The starting design is a 126-residue nanobody set against an antibiotic biosynthesis monooxygenase from Actinomycetota.

Target: MIMRIWSARTSGDPQAYEQEFGSHVLDALGGLDGCRGAYLLRRSDETGTEFVTLTLFDSLADVRRFAGPDVDAANVSPAARAVLDDVDERVRHYTVVSAPTPP

Starting nanobody: QVQLVESGGGLVQPGGSLRLSCAASGSISSISYMGWYRQAPGKQRELVAHISTGGRTNYADSVKGRFTISRDNAKNTVYLQMNSLKPEDTAVYYCNEESEISFIGMFLGGPADESWGQGTQVTVSS

Modelled complex:
Amino acid sequence: MIMRIWSARTSGDPQAYEQEFGSHVLDALGGLDGCRGAYLLRRSDETGTEFVTLTLFDSLADVRRFAGPDVDAANVSPAARAVLDDVDERVRHYTVVSAPTPP
Amino acid sequence: QVQLVESGGGLVQPGGSLRLSCAASGSISSISYMGWYRQAPGKQRELVAHISTGGRTNYADSVKGRFTISRDNAKNTVYLQMNSLKPEDTAVYYCNEESEISFIGMFLGGPADESWGQGTQVTVSS
């Protein structure tokens, strides 16, 4: 299994980003073949809020089908850049070697 | 594929109002967000407002309280009501749509899959 990790920052309202993820993005991910789900992580400081998304895929081939051939390059849309002040231009992929047992 | 046609631009005096429209056609079931961006000469294109299929909106700070975005899902059309217009609102206004995959990509670092209209000029001048 592969964990896809991407980070971005906003100085704006973090609740809008969080609500959109929880109400729409998680449901849409349930429709993606090879996607097991995602976590949205948040940390705030003096300059704003950092978000990190952890998305679990069955394989790197599934990531490539979703993200295209250069899986490690971020492809950040104009709408995303309008609401995120700072984005990581790279996306990291890790092999999951140990995980908690699902309930 | 989605095609976008804007209308409603023009010349208006400061303090005036305009209403922009953008009709979408093509692969409509894939659209997650529609919105308006603007670009003044020599400047980067910036978000004005966008709205989801479910009615969730986001506005640039510079237009809050003056502009209202709305959506008619039956017509696949978005509208931008622009009130209390100022000279700094002068720009080409572009309609934009994002597919559901592009919208998911906003949180995952990609992919991006969006379409743009040809733009409509808005000029606010005395």

Numbering is sequential along each chain. The nanobody's CDR3 lays Phe103, Ile104, Phe107 and Leu108 against a largely hydrophobic target surface that includes Tyr17, Phe21, Val25 and Phe66. CDR2 reaches the helix carrying target Glu20, while framework residues help cover target Pro78 to Ala82. All structures and binding outcomes here are computed predictions, with nothing measured. Each candidate changes the reference, the best nanobody so far.

The first candidate is p.Met106Gly in CDR3. The methionine packs against target Ala79 and Ala80 and makes a backbone hydrogen bond to Tyr17. The modelled interaction gets weaker. Glycine only grazes the target, and binder Arg56 loses its salt bridge. Missing nonpolar bulk and a looser loop are plausible causes.

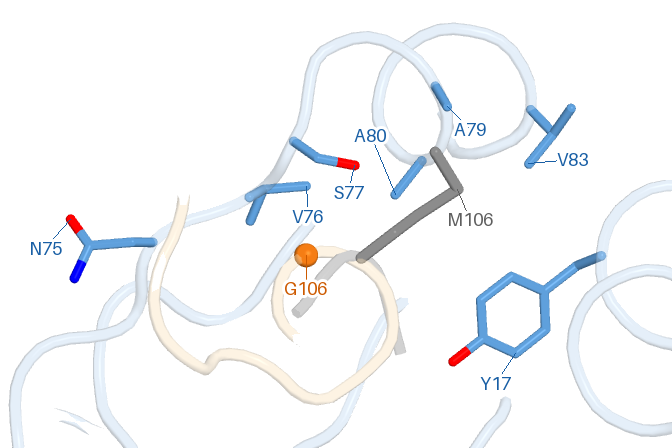
Position 106 in p.Met106Gly near target Tyr17, Ala79 and Ala80, with the old side chain gray, the new residue orange and the target blue. In every panel, a dashed line is a polar contact in that particular model; the discussion ignores those that don't recur across predictions.

In CDR2, p.Arg56Tyr replaces an arginine that hydrogen-bonds to target Gln19 and the Ala16 backbone and forms a salt bridge with Glu20. This candidate is predicted to bind better and becomes the reference. Tyrosine keeps a hydrogen bond to Gln19 and lies against Ala16 and Glu20, suggesting that a ring with a polar tip suits this helix face better than a flexible charge.

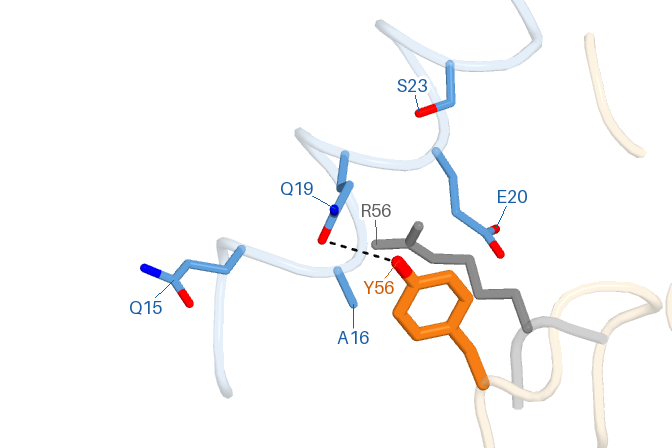
The p.Arg56Tyr change beside target Ala16, Gln19 and Glu20.

Next comes p.Phe103Leu/p.Phe107Trp. Binder Phe103 rests on target Glu20, His24 and Val25, and Phe107 on Tyr17, Glu20, Phe21 and Val25. Predicted binding is sharply reduced. No reliable placement emerges; shrinking one side chain while enlarging its partner may spoil their shared fit.

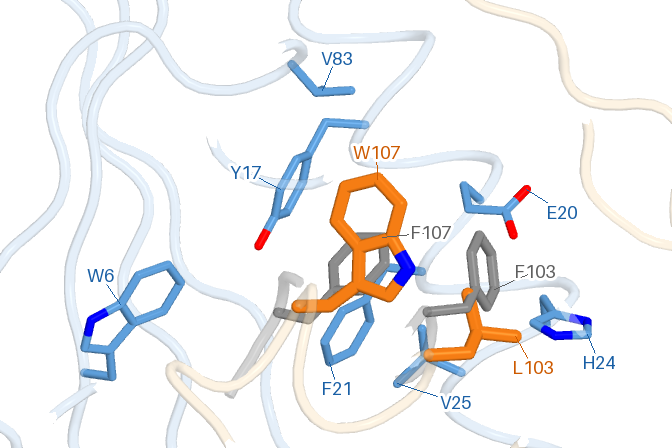
The p.Phe103Leu/p.Phe107Trp pair among target Tyr17, Glu20, Phe21 and Val25.

Candidate p.Phe103Leu/p.Gly109Trp combines the same leucine with a change at the glycine whose backbone hydrogen-bonds to target Arg4 and Asn75. It is predicted to bind far worse. Its position on the target is uncertain. Tryptophan could crowd that close backbone approach, but the leucine may also contribute.

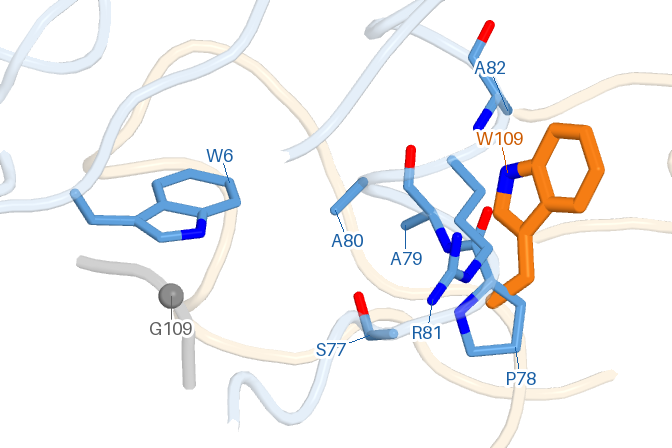
The p.Gly109Trp change, overlaid on the reference pose, near target Trp6 and Ser77 to Ala82.

With p.Ile104Phe/p.Phe107Ser, the changes fall on the isoleucine touching target Ala28 and Phe66 and the ring lying against Tyr17 and Phe21. The pair is expected to hurt badly. The model settles on no dependable arrangement. Serine would leave hydrophobic surface uncovered, and a ring at 104 may not compensate.

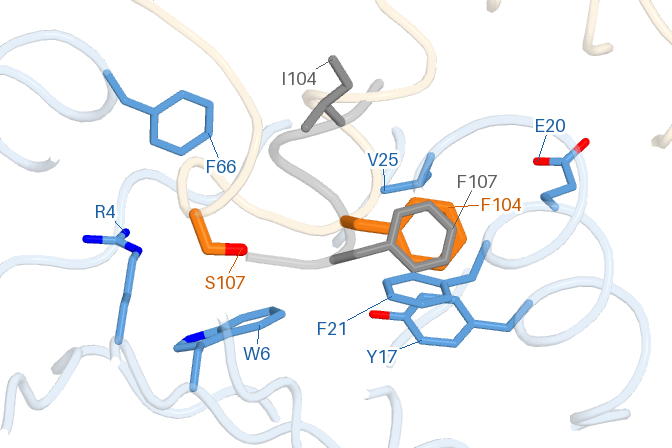
The p.Ile104Phe/p.Phe107Ser pair, overlaid on the reference pose, near target Tyr17, Phe21 and Phe66.

Candidate p.Tyr56Lys/p.Glu98Gly alters the tyrosine on the target's Glu20 helix and a CDR3 glutamate that hydrogen-bonds to target Ser77 and the Ala79 backbone. The modelled interaction gets much weaker. Neither new residue keeps a lasting contact, and binder Tyr37 leaves target Pro78. Losing two separate holds probably explains the drop.

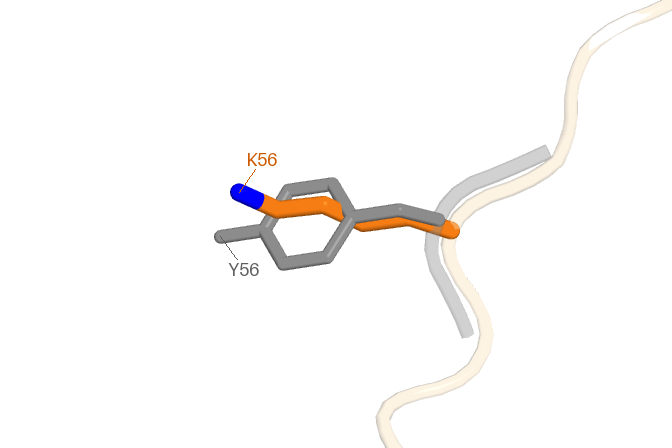
The p.Tyr56Lys change, with the reference laid onto the candidate's pose and no target residue near enough to draw.

The CDR2 change p.Gly54Asn adds a side chain where glycine has no consistent target contact. Predicted binding is essentially unchanged, and the reference stays. The asparagine just brushes target Glu20, apparently too lightly to matter.

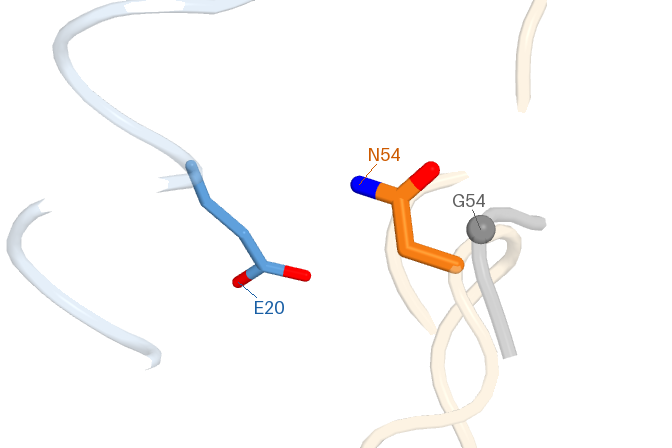
The p.Gly54Asn change beside target Glu20.

In p.Tyr33Phe/p.Pro111Tyr, the original CDR1 tyrosine hydrogen-bonds to target Glu20 and touches Ala79, while the CDR3 proline sits against Phe66. Predicted binding falls steeply. There is no trustworthy complex to inspect. Either the missing hydroxyl or the loss of proline's backbone constraint could be responsible.

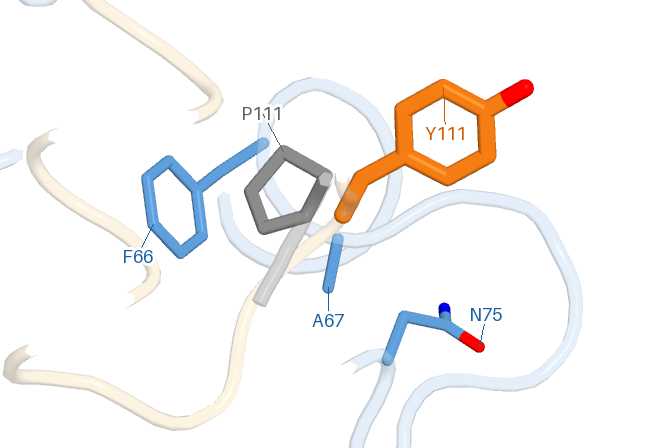
The p.Pro111Tyr change near target Phe66, Ala67 and Asn75.

Candidate p.Glu98Gly/p.Ala112Leu removes the glutamate bonded to target Ser77 and Ala79 and enlarges the alanine lying against Asn75 and Ser77. It is predicted to bind worse. Gly98 offers no stable contact, Leu112 keeps only Ser77, and binder Glu114 leaves target Pro78. Both candidates lacking Glu98 fare poorly, which suggests its hydrogen bonds matter, though neither isolates it.

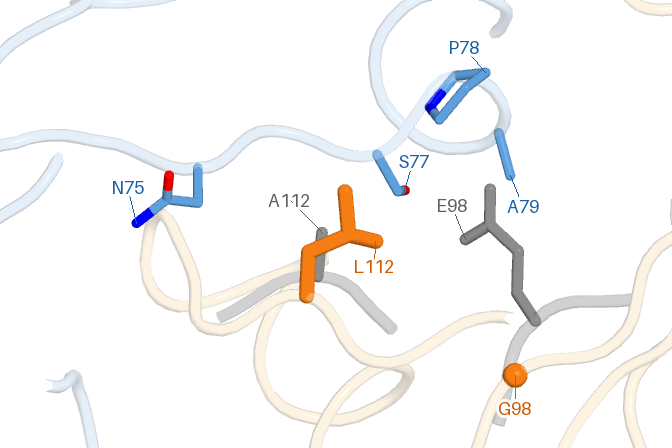
The p.Glu98Gly/p.Ala112Leu pair near target Asn75, Ser77, Pro78 and Ala79.

The changes p.Phe103His/p.Phe107Arg put polar side chains in place of the two rings that meet target Glu20 and Val25. They are expected to hurt greatly. No convincing binding geometry results. Despite the nearby Glu20, burying arginine in such nonpolar surroundings is probably costly.

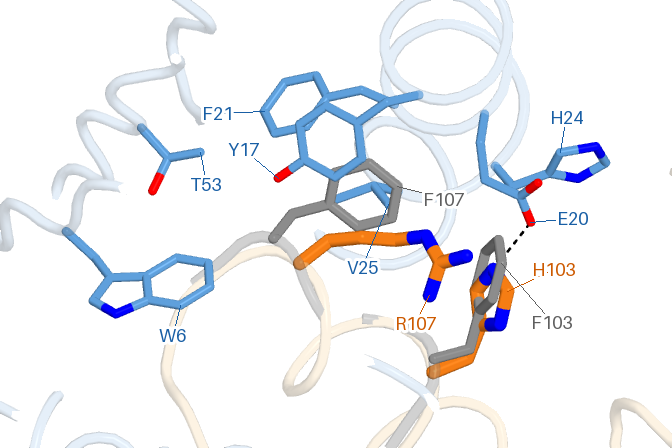
The p.Phe103His/p.Phe107Arg pair among target Tyr17, Glu20, Phe21, His24 and Val25.

At the end of CDR2, p.Asn58Phe replaces an asparagine that hydrogen-bonds to the backbone of target Ala82. Predicted binding is reduced. Phenylalanine cannot make that bond and finds no persistent contact instead. Binder Tyr33 and Tyr37 lose hydrogen bonds too, hinting that the asparagine helps position the nanobody.

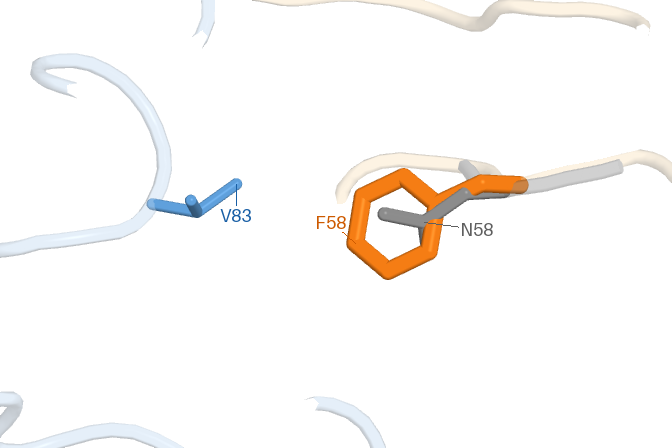
The p.Asn58Phe change near target Val83, with the reference laid onto the candidate's pose.

Candidate p.Tyr56Phe/p.Pro111Ile removes the hydroxyl from the tyrosine bonded to target Gln19 and replaces the proline against Phe66. The modelled interaction becomes far weaker. Its placement is unresolved. Both candidates that replace Pro111 end this way, consistent with a role in shaping the loop, but each carries another change.

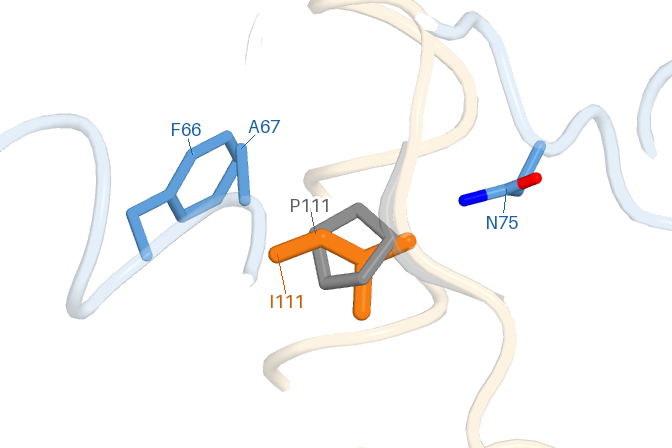
The p.Pro111Ile change near target Phe66, Ala67 and Asn75.

In p.Gly54Asn/p.Asp113Glu, neither original residue, in CDR2 or CDR3, regularly touches the target. Predicted binding is improved, and both changes enter the reference. Asn54 now packs against and hydrogen-bonds to target His24, and binder Met106 gains packing on target Tyr17. Since the asparagine alone made little difference, Glu113 seems to contribute, yet it has no steady contact to explain how.

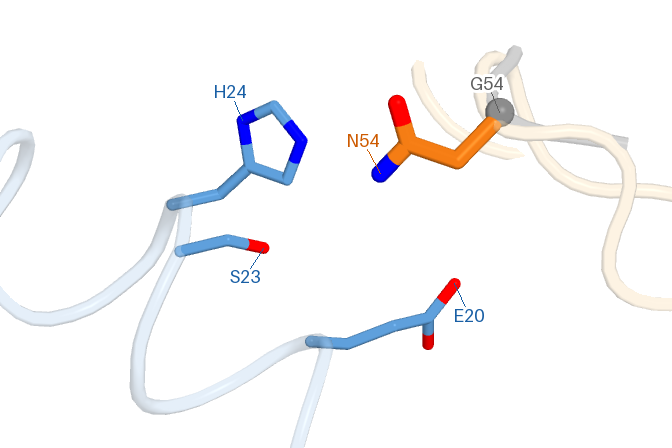
The p.Gly54Asn change beside target Glu20, Ser23 and His24.

Candidate p.His50Tyr/p.Phe107Tyr changes the CDR2 histidine resting on target Ala79 and the ring against Tyr17 and Phe21. It is predicted to bind much worse. Tyr50 trades Ala79 for a hydrogen bond to target Glu20, Tyr107 retains the phenylalanine's contacts, and binder Tyr37 comes away from target Pro78. A shifted fit or a buried hydroxyl might be the cost; the two changes cannot be separated.

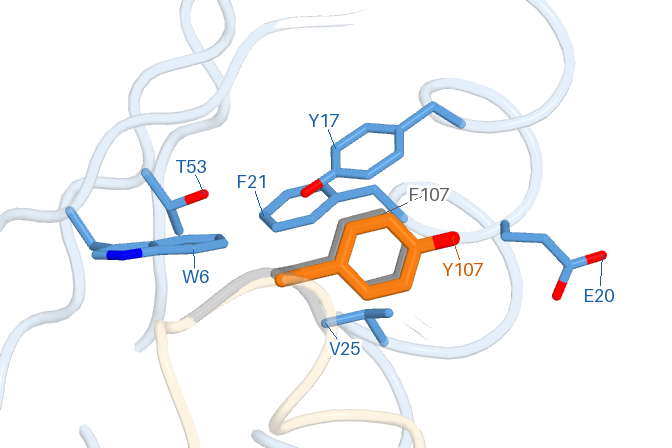
The p.Phe107Tyr change among target Trp6, Tyr17, Phe21, Val25 and Thr53.

On its own, p.Phe107Trp enlarges the ring that meets target Tyr17, Glu20, Phe21 and Val25. A large drop in predicted binding follows. Tryptophan touches the same residues, but binder Ser52 and Tyr56 lose their hydrogen bonds to target Glu20 and Gln19. The larger ring may disturb the neighbouring fit, and could by itself account for the earlier result with p.Phe103Leu/p.Phe107Trp.

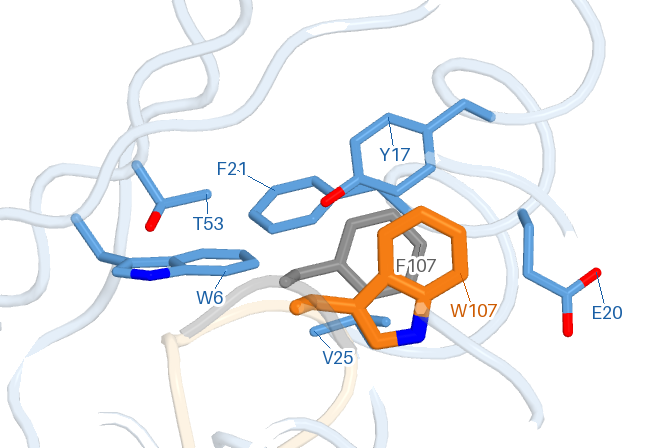
The p.Phe107Trp change among target Trp6, Tyr17, Phe21, Val25 and Thr53.

With p.Asn54Tyr/p.Gly109His, rings replace the asparagine bonded to target His24 and the glycine bonded to Arg4 and Asn75. This combination is expected to hurt severely. The model cannot place it with confidence. As with tryptophan, there may be no room at 109, although this change is never tested alone.

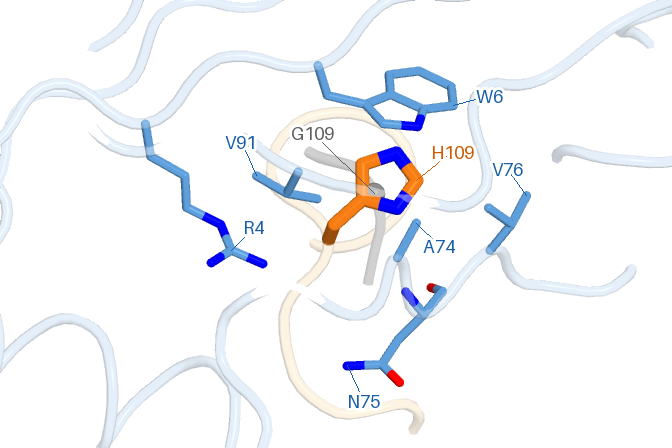
The p.Gly109His change near target Arg4, Trp6 and Asn75.

Candidate p.Ser30Arg/p.Met106Val changes a CDR1 serine with no sustained target contact and the methionine against target Tyr17, Ala79 and Ala80. The modelled interaction gets stronger, making this the reference. Arg30 only skims target His24. Val106 keeps the alanine packing and the backbone bond to Tyr17, while binder Asn54 gains a hydrogen bond to target Glu20. Unlike glycine, valine may fill the space and stiffen the loop, but neither change can take sole credit.

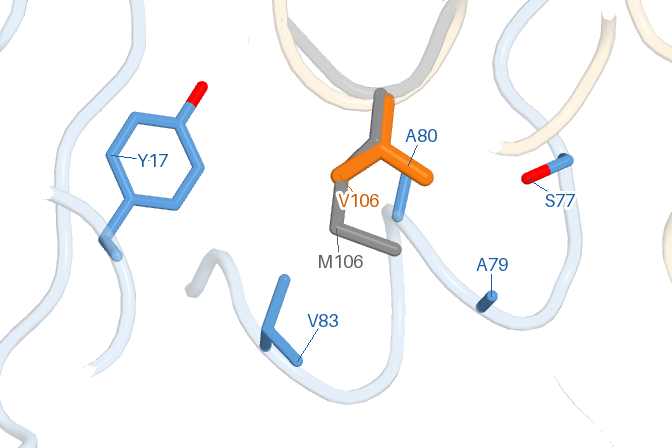
The p.Met106Val change near target Tyr17, Ala79 and Ala80.

This last reference is the best design overall, carrying p.Ser30Arg/p.Gly54Asn/p.Arg56Tyr/p.Met106Val/p.Asp113Glu. Its interface is modelled with confidence, and it is predicted to bind far better than the start.

Final nanobody: QVQLVESGGGLVQPGGSLRLSCAASGSISRISYMGWYRQAPGKQRELVAHISTNGYTNYADSVKGRFTISRDNAKNTVYLQMNSLKPEDTAVYYCNEESEISFIGVFLGGPAEESWGQGTQVTVSS

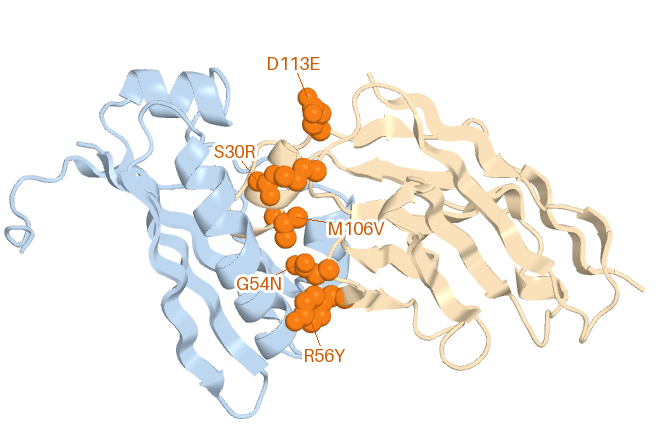
The final complex, with the target pale blue, the nanobody pale orange and side chains that differ from the start as orange spheres.

The predictions favor a closely fitted hydrophobic CDR3. Phenylalanine at binder position 107 suits the surface around target Tyr17, Phe21 and Val25, and every candidate replacing it fares far worse. Around it, the favored design keeps Phe103 on target Val25, Ile104, Leu108 and Pro111 on Phe66, and a nonpolar residue at 106 against Ala79 and Ala80. Gly109 lets the backbone meet target Arg4 and Asn75. The support for retaining Phe103, Ile104, Gly109 and Pro111 comes only from paired changes, and Leu108 is untested.

At the edges, the predictions favor tyrosine at 56 against target Ala16, Gln19 and Glu20, and small polar partners, Ser52 and Asn54, for target Glu20 and His24. They also favor keeping binder Glu98 bonded to target Ser77 and Ala79, and binder Asn58 to the Ala82 backbone. They argue against enlarging or polarizing the ring at 107, adding bulk at 109, stripping the side chain at 106, or trading the hydrogen bond at 58 for hydrophobic bulk.